Designing a minibinder against a HyaD/HybD family endopeptidase

The target is a HyaD/HybD family hydrogenase maturation endopeptidase from Gemmatimonadota.

Target sequence: MPNPDARAIVVLGLGNMLMADDGVGLAALARLADEWFIPPDVDLVDGGTWGMNLLPIIESTDRLLVLDAIDHGREPGTLLALRDGEVPRFLATKLSPHQVDLREVLALAQLRGTLPRELVALGLQPALVEMSTALSPVVEARLGALVESAARTLAGWGVDCFPLSGALHA

Starting binder: MRRFRKRESKLEFDPEEVEEVVEYYEEYLPEEAKEKLRNGEYDPEEGFILAVLAKNRARRDPDFTEEDEEWYQELIEEYDRLLQ

Co-folded model of the target and the binder:
Amino acid sequence: MPNPDARAIVVLGLGNMLMADDGVGLAALARLADEWFIPPDVDLVDGGTWGMNLLPIIESTDRLLVLDAIDHGREPGTLLALRDGEVPRFLATKLSPHQVDLREVLALAQLRGTLPRELVALGLQPALVEMSTALSPVVEARLGALVESAARTLAGWGVDCFPLSGALHA
Amino acid sequence: MRRFRKRESKLEFDPEEVEEVVEYYEEYLPEEAKEKLRNGEYDPEEGFILAVLAKNRARRDPDFTEEDEEWYQELIEEYDRLLQ
């Protein structure tokens, strides 16, 4: 039986699908949802339209996984992980309109003492950020690794998730 | 006096700006947080948060300029460096 005191586990995809590799977080979220069995008690959330409505979601979340492009000055396609306080600081330095809204929400949650108990961001170093709906080849080639890392993070939190056999070809 | 302005412009907030931020976000802030911010009793992590909130409030002003954007972004980045 679920623990009645347990808070939700949320996977939040961020980014802009119209800006090439800045869409990688949303692409990873979509692949996770399509190619993996994820138990229904884990919420997969597209963060692109929520704004301040994310605050009650964040405050009811025990463990939050953010999927996004992470520009850390590494070689394009490098898989990167940020934890806890690193996440709001990283998001505050990005100029994407989407990250502006989540920045405000996380800042308020931090002052309210309501940040998730665990907060992880996973992403790929972008190669290309420009008006395009396509990921760069190097980032696209690494998208599977990002999705697998997301699934491993969920598994480390006790989520029973596994790949769906037919989806491995998509 | 010049010394005070220089230090204030780098990592200290104008108390009037703090008050404006606290009032703008009042419905989201617990009383303890509001008192702490108003009294200047914030550590670098809270200063970072205040910079983020101050920027987002200021951006809603129709007179907000790209120079203002750069000012707040530099402030956020200075706090980020302190937290590393």

All structures and outcomes here are computed predictions, judged at the binding interface, and none is measured.

1. Problem: How does the starting binder fare with Y25D+Y28D+K55D? Solution: It ranks far lower, and the start is kept. In binder helix 1, Y25 hydrogen-bonds to target E104 and lies against L108, while Y28 covers target M52, L55 and L108. K55, in helix 3, sits near the like-charged target R103. The variant cannot be placed reliably. Aspartates probably suit that largely greasy patch poorly, though no swap is isolated.

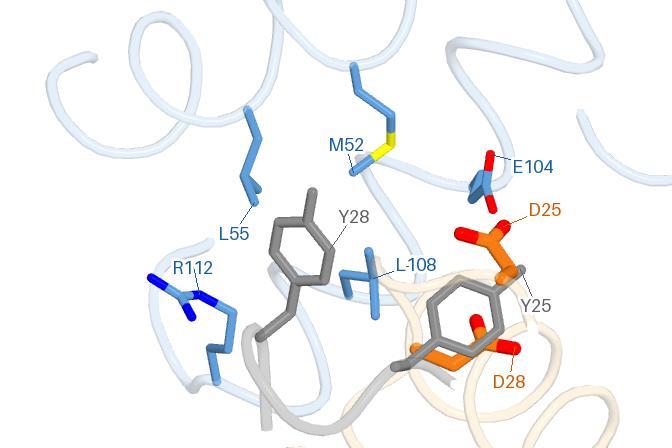
Y28D and Y25D, laid onto the earlier pose near target M52, L55, E104, L108 and R112, with old side chains gray, new ones orange and target residues blue. Each close-up shows one of several predicted models, with close polar atoms joined by dashes; a bond that most other predictions lack is treated as absent in the text.

2. Problem: What does E46Y+N56R+R59K do? Solution: The design ranks lower and is dropped. Along binder helix 3, Y46 rests on target L111, which E46 only grazed. R56 keeps the asparagine's contacts and adds salt bridges to target D101 and E104. K59 lets go of target V100 and escapes R103's like charge. These mostly promising contacts do not explain the decline.

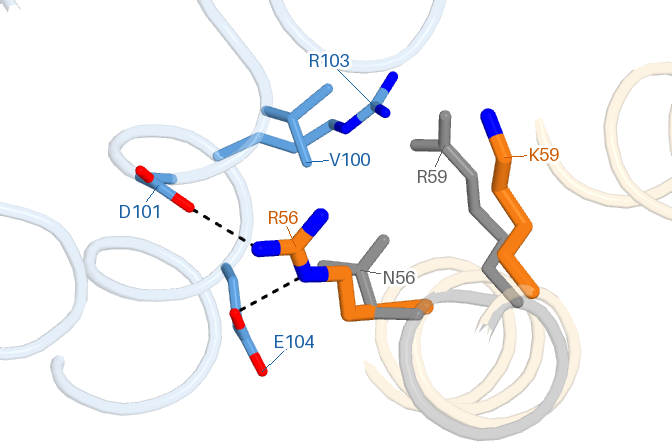
N56R and R59K with target V100, D101, R103 and E104.

3. Problem: What follows from L29S alone? Solution: A far lower rank, with no trustworthy placement on the target. L29, in the binder loop after helix 1, leans on target L111. A small, polar serine presumably cannot replace that hydrophobic contact, and the leucine stays.

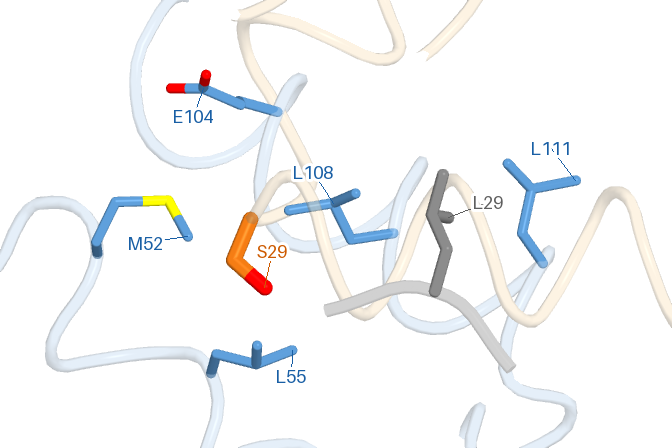
L29S, laid onto the earlier pose near target M52, L55, E104, L108 and L111.

4. Problem: How does P44L compare? Solution: It ranks higher and becomes the best design so far. Neither residue at this position in binder helix 3 keeps contact with the target, so contacts do not explain the gain. Leucine may support the helix better than proline.

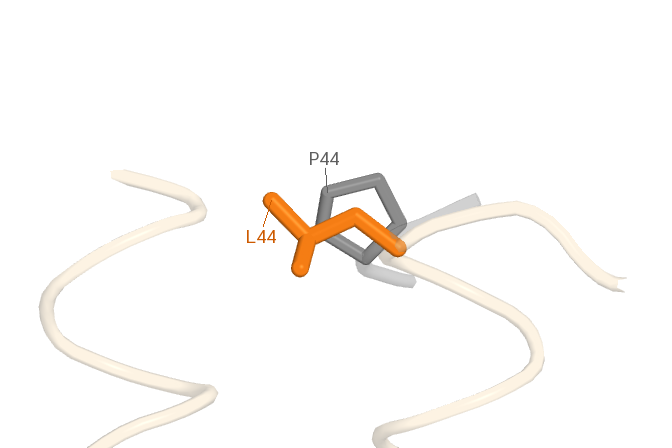
P44L, with no target residue close enough to draw.

5. Problem: With L44 in place, what comes of E27S+Y28F+V52Y? Solution: This design ranks far lower. In binder helix 1, S27 loses a faint touch on target R112, while F28 preserves the tyrosine's contacts. In helix 3, Y52 gives up target A107, reaches A92 and E104, and hydrogen-bonds to V100's backbone. The ring may be too bulky for valine's place, but the blame cannot be assigned.

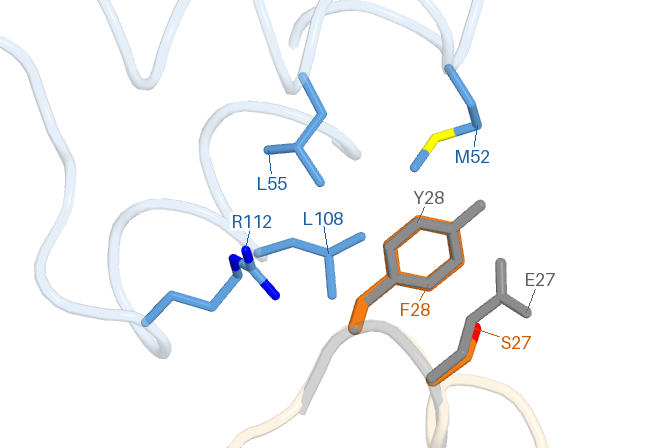
Y28F and E27S with target M52, L55, L108 and R112.

6. Problem: What happens with Y25M? Solution: The rank falls far lower, and the binder finds no dependable pose. Methionine is hydrophobic enough for target L108 but cannot supply tyrosine's hydrogen bond to E104, which suggests that this position needs a polar partner for the glutamate.

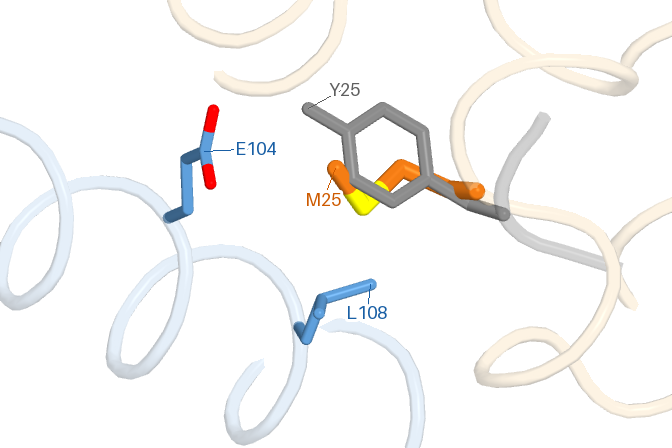
Y25M with target E104 and L108.

7. Problem: Where does P30W+F48D+I76W land? Solution: Far lower, with its placement uncertain. Before the swaps, the binder's loop residue P30 meets target R112, F48 in helix 3 lies over target R89 and A92, and I76 in helix 4 also meets A92. Crowding by the tryptophans or loss of the phenyl ring could be responsible.

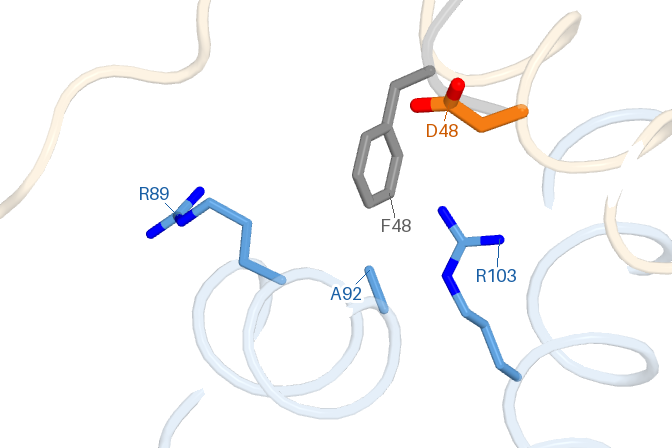
F48D with target R89, A92 and R103.

8. Problem: What is the effect of Y28V? Solution: It ranks lower, so Y28 stays. Binder V28 retains target L108 and the backbone hydrogen bond to R112 but no longer reaches M52 or L55. The ring's reach across this hydrophobic patch seems to matter.

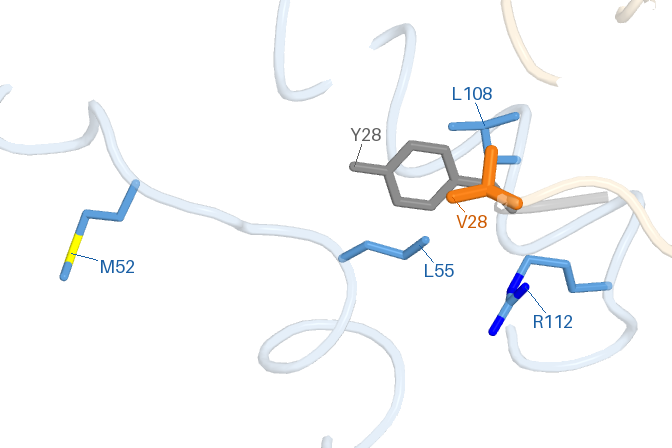
Y28V with target M52, L55, L108 and R112.

9. Problem: How does Y25R+F48E+I76V fare? Solution: It ranks about level and is not adopted. Binder R25 replaces the hydrogen bond to target E104 with a salt bridge and lies against M52 and L108, while neighbouring Y24 also bonds to E104. E48 only skims the target, and V76 still meets A92. Arginine may stand in for tyrosine, although gains and losses could be cancelling.

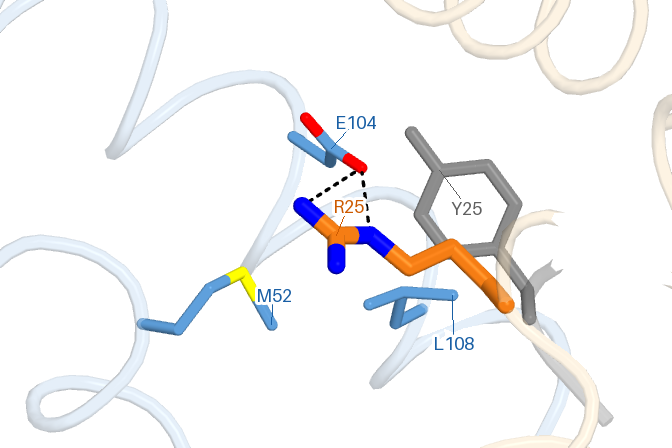
Y25R with target M52, E104 and L108.

10. Problem: What does N56S bring? Solution: A higher rank, making this the best design so far. In binder helix 3, serine rests against target E104 just as asparagine does, so the contacts leave the gain unexplained. A smaller polar side chain may simply fit more easily.

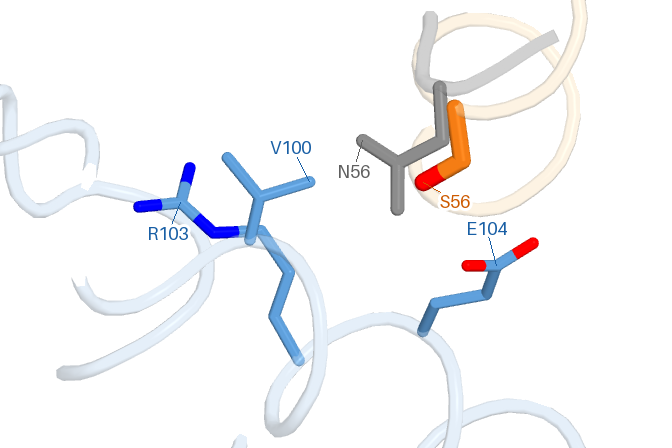
N56S with target V100, R103 and E104.

11. Problem: Does L75V change the standing? Solution: The rank is essentially unchanged, and L75 is kept. Neither side chain at this spot in binder helix 4 engages the target, which fits the result.

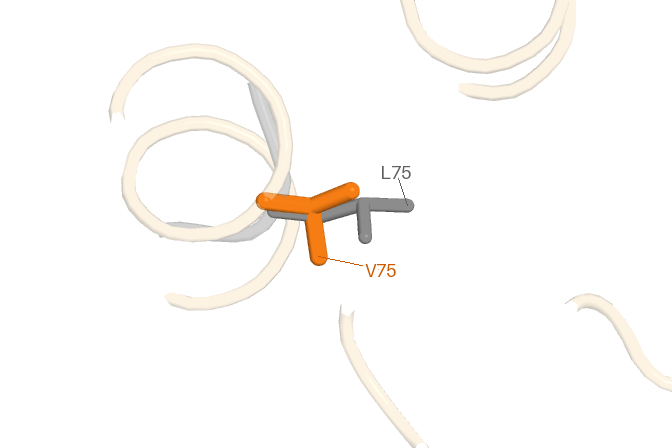
L75V, with no target residue close enough to draw.

12. Problem: What results from I49A+R59D+D80L? Solution: The design ranks higher, and all three swaps carry forward. In binder helix 3, A49 keeps isoleucine's contacts with target A107, Q110 and L111, while D59 forms a salt bridge to target R103 where arginine offered a like charge. In helix 4, L80 trades a salt bridge with target R89 for a nonpolar contact. Binder E45 now pairs with R89, and binder L37 and E46 settle against L111. Better charge matching and a closer fit are both plausible, but no swap earns the credit alone.

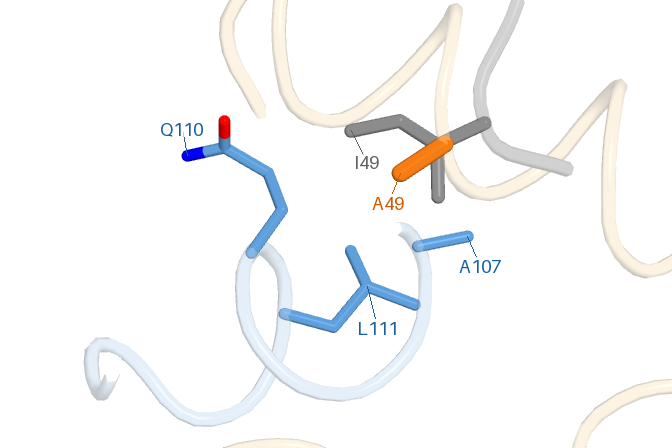
I49A with target A107, Q110 and L111.

13. Problem: How does L53Y compare? Solution: It ranks far lower. L53, in binder helix 3, nestles against target E104, A107 and L108. Tyrosine leaves A107 for L111, and binder Y25 loses its hold on L108. The larger ring probably disrupts a snug fit.

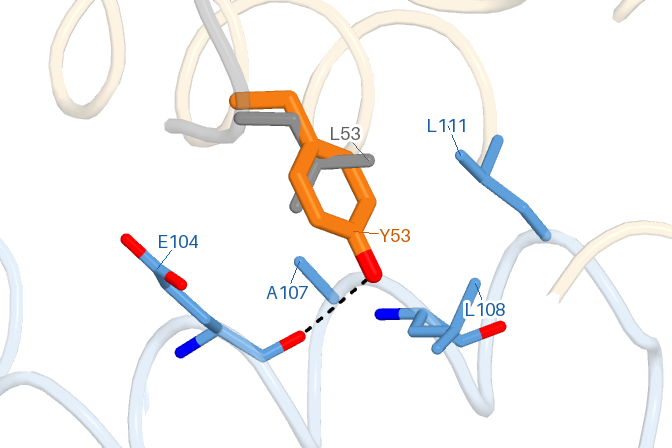
L53Y with target E104, A107, L108 and L111.

14. Problem: What about Y25K+Y28N+V52W? Solution: The combination ranks far lower. Binder K25 forms a salt bridge with target E104 and still meets L108, but N28 loses target M52 and L55. W52 moves off target A107 toward A92, and the bridge from binder D59 to target R103 disappears. The losses echo designs 5 and 8, without singling out a cause.

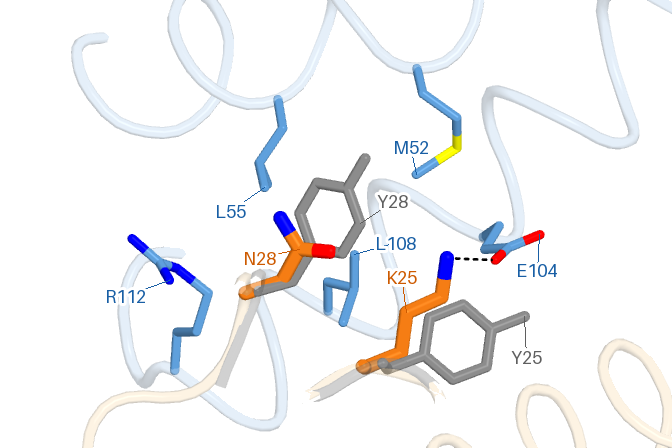
Y28N and Y25K with target M52, L55, E104, L108 and R112.

15. Problem: What does K6R do? Solution: It ranks about the same and is left out. This binder loop position stays positively charged and makes no lasting contact with the target either way.

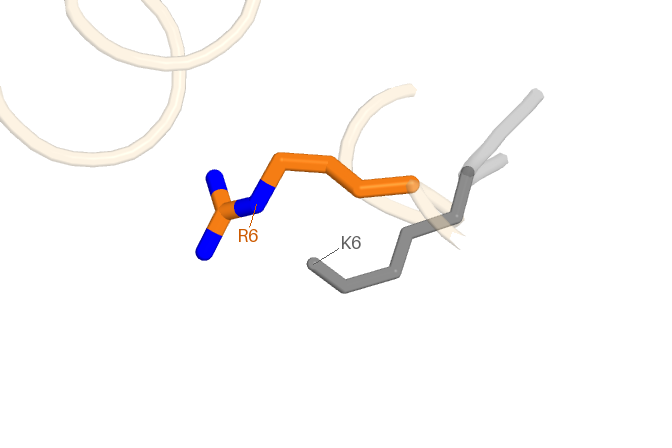
K6R, with no target residue close enough to draw.

16. Problem: Where does P30K+S56G+L83I rank? Solution: Lower than the best design so far. By this stage binder S56 hydrogen-bonds to target R103. Glycine loses that bond and hardly reaches E104. K30 loses proline's slight contact with target R112, while I83, in helix 4, brushes target R89 as leucine does. The pose also shifts. Losing serine's hydroxyl may contribute, though that swap is not tested alone.

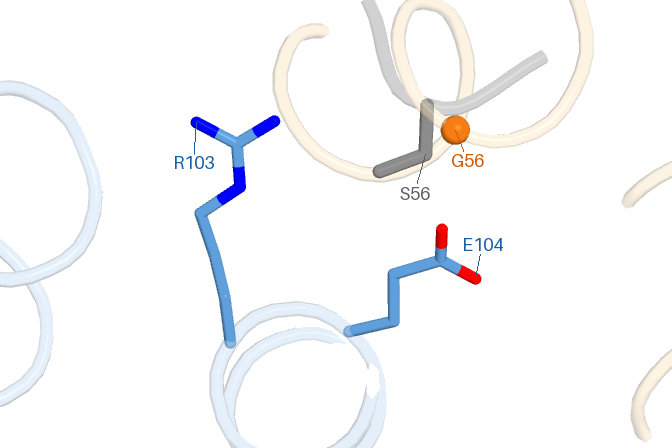
S56G with target R103 and E104.

17. Problem: What comes of K10L? Solution: The rank holds roughly steady, and K10 stays. Neither lysine nor leucine engages the target from this binder loop, so removing the charge appears to matter little.

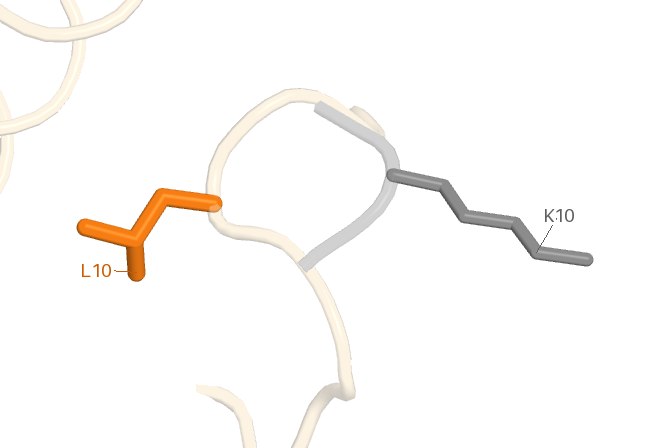
K10L, with the old binder laid onto the new pose and no target residue close enough to draw.

The best overall is design 12, which carries P44L+I49A+N56S+R59D+D80L. It ranks far higher than the start, and its interface is predicted with confidence.

Final binder: MRRFRKRESKLEFDPEEVEEVVEYYEEYLPEEAKEKLRNGEYDLEEGFALAVLAKSRADRDPDFTEEDEEWYQELIEEYLRLLQ

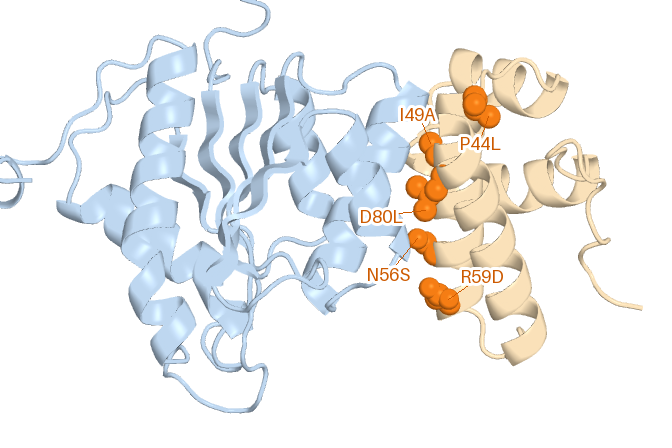
The final complex, with the target pale blue, the binder pale orange and side chains that differ from the start as orange spheres.

The predictions favor a binder that covers the target's hydrophobic patch at M52, L55, A107, L108 and L111. That means a ring at binder position 28, leucines at 29 and 53, and a residue at 25 that both rests on L108 and bonds to E104. Tyrosine does this, and arginine may too. Compact side chains appear to suit 49 and 52, a small polar one suits 56, and leucine is preferred to proline at 44.

Around that patch, the favored design matches charges: binder E45 with target R89, D59 with R103, and R60 with E104. Binder F48 and L80 add nonpolar contact around target R89.

The predictions argue against shrinking binder positions 28 or 29, removing the polar group at 25, or putting a large ring at 53 and probably 52. Extra salt bridges alone do not assure a higher rank, and the swaps tried at 6, 10 and 75 make little difference.